# Interface mutations in an antibody Fv against a Bacteroidota S4 domain protein

The Fv covers two adjoining surfaces of an RNA-binding S4 domain-containing protein from Bacteroidota: a helical face mixing aliphatic and charged side chains, and a loop that runs from a glutamate to a cluster of basic residues.

Target sequence: MEFQLNGQEYIQLNDLLKVLSLVGTGGEAKIRILEGEVFLNGEVCQVIRKKLREGDVVQLGEMEILISA

Starting Fv: VH: EVQLVQSGAEVKKPGASVKVSCKASGYTFTDYLIHWVRQAPGQGLEWIGGIIPERGSTKYRQKFQGRVTMTADTSTSTVYMELSSLRSEDTAVYYCARSKILEDEETRPIGLDVWGQGTLVTVSS VL: DVQVTQSPSSLSASVGDRVTITCRSSQSLTNSDGYTSLSWYLHKPGKAPQLLIYEASNRFSGVPDRFSGSGSGTDFTLTISSLQPEDFATYYCMQHNQFPRTFGQGTKVEIK

Computed backbone of the complex, before any changes:
């Protein structure tokens, strides 16, 4: 799966999960991130508002998301 | 002055429940997770679970799942841990402790920086 | 679950000795953005645990300079450069990279 920034400098991790409907609410995104379920570039990320830029790869469960321009 | 102040010691019989409180002061309550950690006699520290106070979302260590309930009251800045179906091996000192929520990239993972004074729970016949 | 193992489980030392305690994690605790979710605690009977070191190597506020931490990835060390009488305690490492949070089994430091 791919997420295009479309001129945005970045997208925050919590917003990415919500926008892609991987979670139902921002509160759910926060919980999933704090619980260590989200990987950024192969490593656990627990930073709720982590800024994601072109080339970043996010994984939640079986879903893998490439951040692109 | 950041503090976590816990309720007093409890003596319970097997099969009963205990509810321990942890009142926070001196900081923004919803900026931190609250964890519960216990130490039984002769044992090491054991993480029981944690709660996100703003949402009331909880995560429990599997061995306590089904017996532990954590709740938060943001209006009083208080977290509660209730442990049911008590056994003699639940005799321990129970601590609450906080950890900073990693809200953004400027927040560092400090761990459990402030602890309550501990609450002795004794389970005996 | 992430396993965290300390060594030794106990030791005896004299005042002024250098003491080294190790902590090994079954998974890396260091992220590419520089976060290391490994912390060290001191625990004395009858008192609450106290945070000593966070992010493997940073002294928490008010912790004496004789305490230092090092390591990354899976291998971590707590060092007490010159043991003082007040340092007899049990020391724990804890990983907080994932739930459940897990403590090492503890290292009891006894003063001769």

Numbering is sequential along each chain. Heavy CDR-H2 covers the target helix around Lys30, Ile31 and Leu34, heavy CDR-H3 follows the target loop from Gln46 to Lys51, and light CDR-L1 meets that loop near Glu43 and Val47. All structures and outcomes here are computed predictions, not laboratory measurements. Each mutant is compared with its parent, the best design up to that point.

## Heavy Leu102Asp

Heavy Leu102 rests against target Gln46 and Val47 and forms a main-chain hydrogen bond with Ile48. With aspartate, predicted affinity decreases sharply. No reliable binding pose emerges, probably because a short, charged side chain suits this partly nonpolar patch poorly.

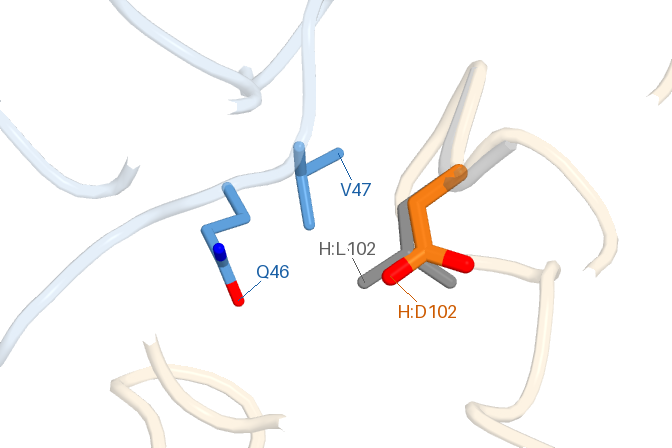
Heavy Leu102Asp beside target Gln46 and Val47, with the old side chain gray, the new one orange and target residues blue. Here and below, any dashes link polar atoms that lie close in one sampled model; the description keeps to bonds found in a majority of the models.

## Heavy Ile101Leu

Heavy Ile101 contacts Lys30 and Leu34 on the target helix. Its isomer leucine is predicted to impair binding. It keeps the Leu34 contact but loses Lys30, suggesting that side-chain shape matters here alongside hydrophobicity.

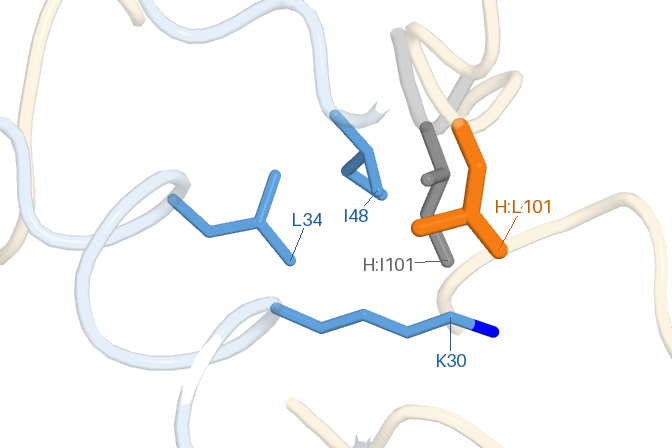
Heavy Ile101Leu with target Lys30, Leu34 and Ile48.

## Heavy Glu103Asn

Heavy Glu103 holds target Arg49 through both a salt bridge and a backbone hydrogen bond. The asparagine mutant is inferior by the score. Only the backbone bond survives, so the missing charge pair is the likely cost.

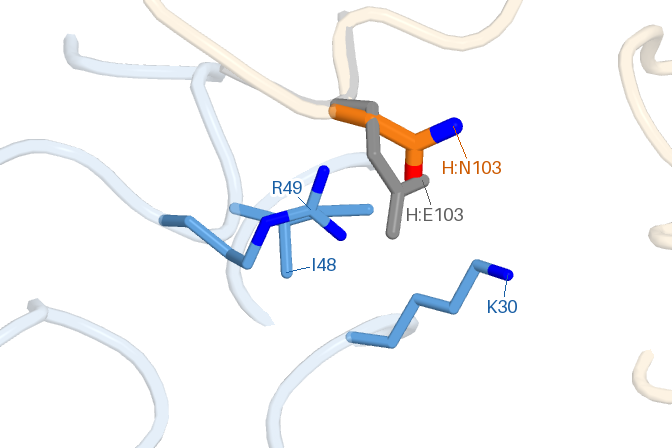
Heavy Glu103Asn with target Lys30, Ile48 and Arg49.

## Heavy Glu105Trp

Heavy Glu105 lies against target Lys50 and Lys51, forming a salt bridge with the first and a hydrogen bond to the backbone of the second. Tryptophan is predicted to be strongly deleterious. The complex cannot be modelled with confidence, plausibly because a bulky, neutral ring cannot replace a carboxylate beside these lysines.

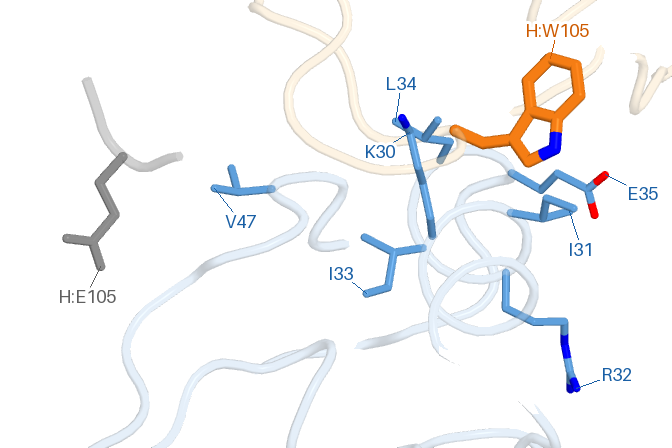
Heavy Glu105Trp superimposed on the parent's pose, with target residues including Lys30, Leu34 and Val47.

## Light Ser32Tyr

Light Ser32 hydrogen bonds to target Glu43 through its backbone and its hydroxyl. Predicted affinity decreases with tyrosine, and the placement of the Fv becomes uncertain. The ring may carry the hydroxyl too far out to preserve this close pairing.

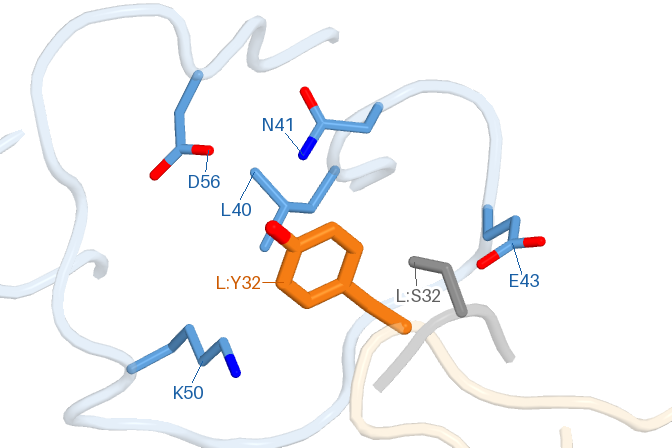
Light Ser32Tyr superimposed on the parent's pose, with target residues including Asn41, Glu43 and Lys50.

## Heavy Glu105Arg

This mutation reverses the charge of heavy Glu105, the partner of target Lys50 and Lys51. It is predicted to impair binding severely. No dependable pose is obtained, consistent with repulsion replacing a salt bridge.

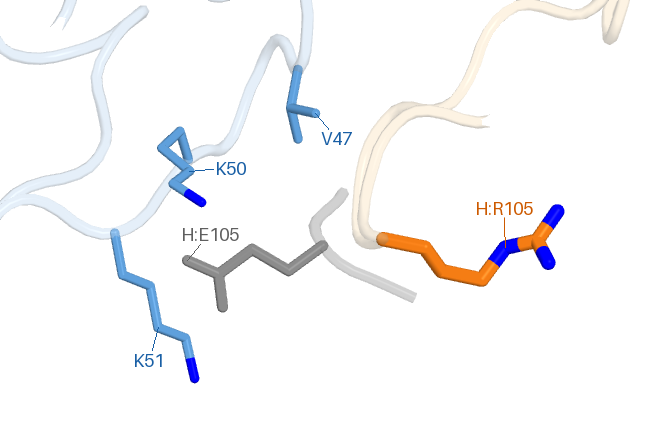
Heavy Glu105Arg with target Val47, Lys50 and Lys51.

## Light Tyr35Asn

Light Tyr35, in CDR-L1, leans on target Val47. Asparagine is predicted to be deleterious. The binding geometry is left unresolved, but a small polar amide would presumably cover the valine less well than an aromatic ring.

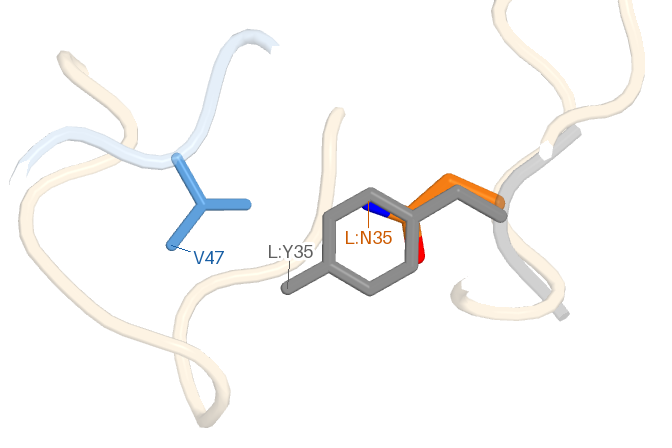
Light Tyr35Asn with target Val47.

## Heavy Thr58Ala

The parent is still the starting Fv, in which heavy Thr58 of CDR-H2 only grazes target Glu35. With alanine, predicted affinity increases greatly, and this mutant becomes the parent. Alanine is just as peripheral to Glu35, so direct contacts do not explain the gain.

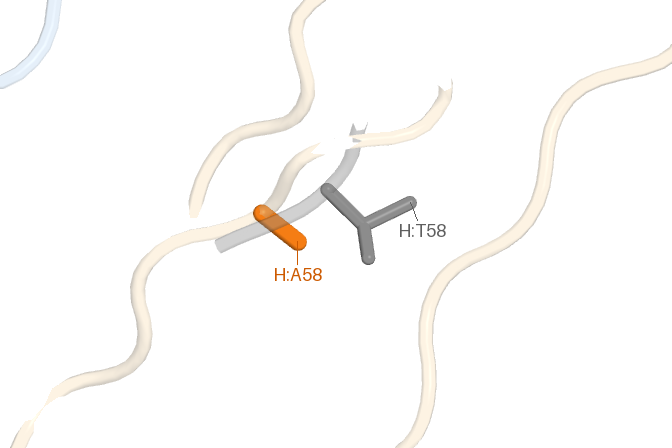
Heavy Thr58Ala, with no target residue near enough to be drawn.

## Heavy Arg55Tyr

In the current parent, heavy Arg55 contacts target Ile31. Tyrosine is predicted to improve binding and is carried forward. It settles against target Gly27 and Lys30. A flat ring may fit the helix surface left open by glycine, while also removing a positive charge near the lysine.

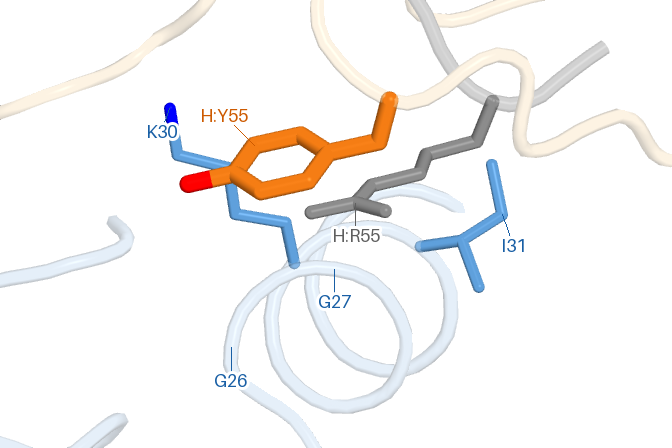
Heavy Arg55Tyr with target Gly26, Gly27, Lys30 and Ile31.

## Light Gln98His

Light Gln98, in CDR-L3, sits against target Gly36. The histidine mutant is inferior by the score. Histidine only brushes target Glu35, Gly36 and Val44. Heavy Trp47, Tyr55 and Ser57 gain interactions with the helix, but heavy Glu54 and Glu103 lose the salt bridges they make to target Lys30 in this parent, and heavy Leu102 loses target Val47. These losses apparently outweigh the gains.

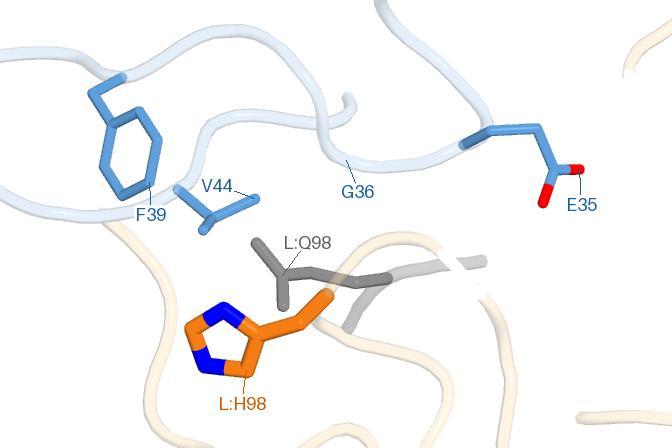
Light Gln98His with target Glu35, Gly36, Phe39 and Val44.

## Light Asn31Arg

Light Asn31 makes only marginal contact with target Glu43 and Val44 in this parent. Predicted affinity decreases markedly with arginine. The new side chain reaches target Gln46 and hydrogen bonds to it, but the salt bridge between light Asp33 and target Lys50 disappears. Added bulk and positive charge may disturb the fit of CDR-L1 beside the target's basic residues.

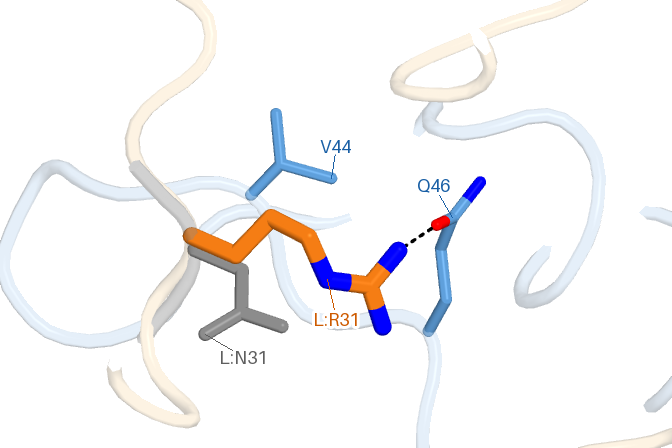
Light Asn31Arg with target Val44 and Gln46.

## Light Ser37Phe

Light Ser37 lies just within reach of target Gln46. Phenylalanine is predicted to be beneficial and joins the two heavy-chain mutations in the parent. Despite its size, the ring also makes minimal contact with Gln46, so the contacts leave this result unexplained.

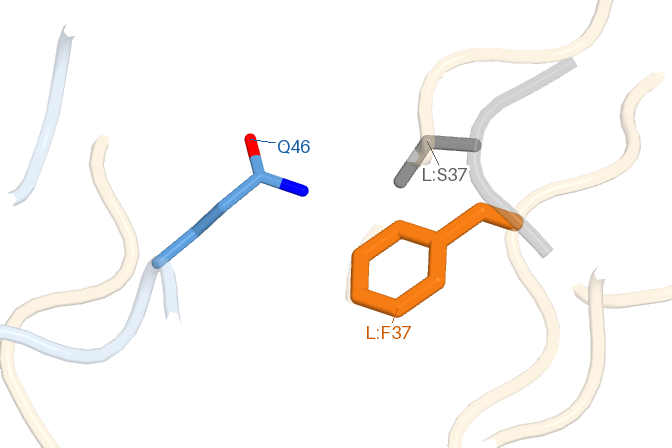
Light Ser37Phe with target Gln46.

## Light Asn31Arg in the Ser37Phe background

With light Phe37 present, light Asn31 merely skirts target Glu43. Arginine is predicted to impair binding here too, though less severely. It now lies against target Glu43 and hydrogen bonds to the Val44 backbone. These new contacts do not account for the decline, but both backgrounds suggest that a long, cationic side chain is poorly accommodated.

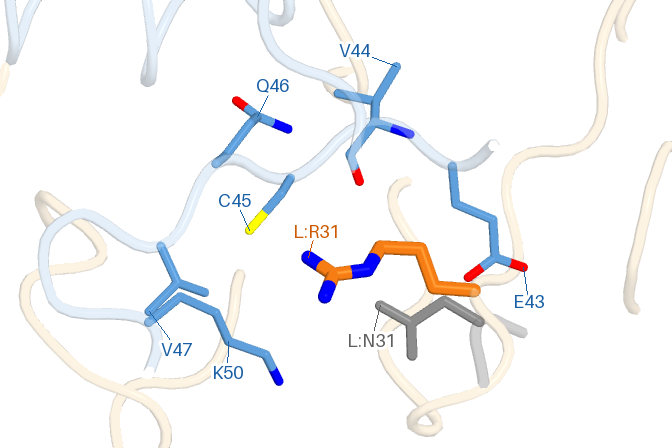
Light Asn31Arg with target residues including Glu43, Val44, Gln46 and Lys50.

## Heavy Glu105Gln

Glutamine preserves the shape of heavy Glu105 while removing the charge it presents to target Lys50 and Lys51. Predicted affinity decreases steeply. Glutamine still touches Lys50, but the salt bridge and the Lys51 interactions are gone. Helix contacts also rearrange, and heavy Ser57 loses a hydrogen bond to target Glu35. Together with the tryptophan and arginine mutants, this points to a need for the carboxylate itself.

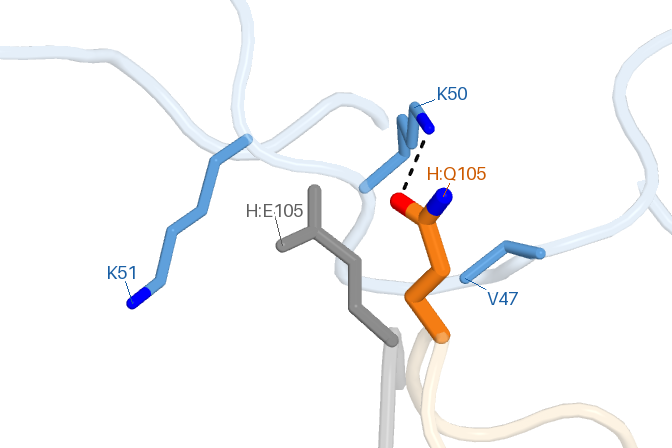
Heavy Glu105Gln with target Val47, Lys50 and Lys51.

## Heavy Glu103Trp

In this parent, heavy Glu103 forms salt bridges with target Lys30 and Arg49, plus its backbone bond to Arg49. Tryptophan is predicted to be deleterious. It keeps the backbone bond and contacts target Lys30 and Ile48, but both bridges vanish, as does one between heavy Asp104 and target Arg49. As with asparagine, lost charge pairing is the probable cause.

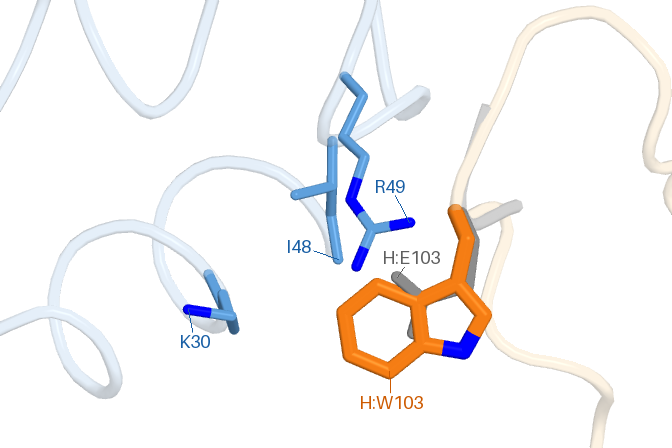
Heavy Glu103Trp with target Lys30, Ile48 and Arg49.

## Heavy Tyr55Glu

Heavy Tyr55 now spans target Gly27, Lys30 and Ile31. By the score, glutamate is inferior. It retains the first two contacts and adds a salt bridge to Lys30, but gives up Ile31, while heavy Ile52 and Ser57 lose their interactions with target Glu35. Aromatic coverage seems to serve this position better than either charge.

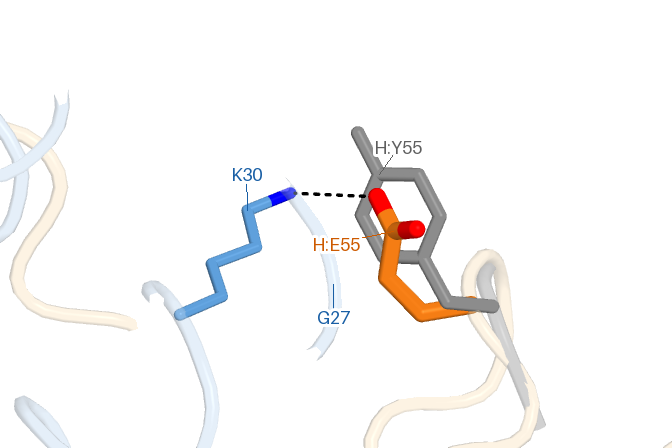
Heavy Tyr55Glu with target Gly27 and Lys30, the parent superimposed on the mutant's pose.

## Heavy Thr58Ala, heavy Arg55Tyr and light Ser37Phe together

The best design overall carries these three mutations. It is far superior to the starting Fv by the score, and its interface is predicted with confidence.

Final Fv: VH: EVQLVQSGAEVKKPGASVKVSCKASGYTFTDYLIHWVRQAPGQGLEWIGGIIPEYGSAKYRQKFQGRVTMTADTSTSTVYMELSSLRSEDTAVYYCARSKILEDEETRPIGLDVWGQGTLVTVSS VL: DVQVTQSPSSLSASVGDRVTITCRSSQSLTNSDGYTFLSWYLHKPGKAPQLLIYEASNRFSGVPDRFSGSGSGTDFTLTISSLQPEDFATYYCMQHNQFPRTFGQGTKVEIK

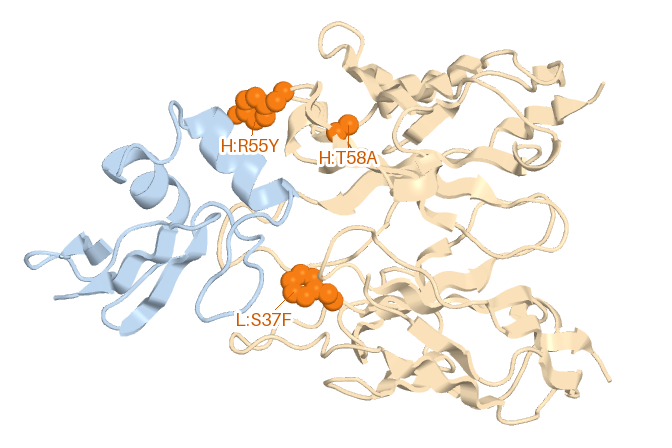
The whole final complex, with the target pale blue, the Fv pale orange and side chains that differ from the start as orange spheres.

The predictions favor a binder that meets this target's basic residues with acids, above all heavy Glu105 at target Lys50 and Lys51, and heavy Glu103 at target Lys30 and Arg49. They also favor well-fitted hydrophobic side chains: heavy Leu102 and light Tyr35 around target Val47, and heavy Ile101 and Tyr55 on the helix. Small, polar light Ser32 suits target Glu43. Heavy Ala58 and light Phe37 are preferred despite scant target contact.

The changes predicted to be worth avoiding are neutralizing or reversing the CDR-H3 glutamates at heavy 103 and 105, placing an acid at heavy 102 or 55, and introducing arginine at light 31, tyrosine at light 32 or histidine at light 98. An added hydrogen bond or salt bridge need not raise predicted affinity, particularly when established contacts are lost elsewhere.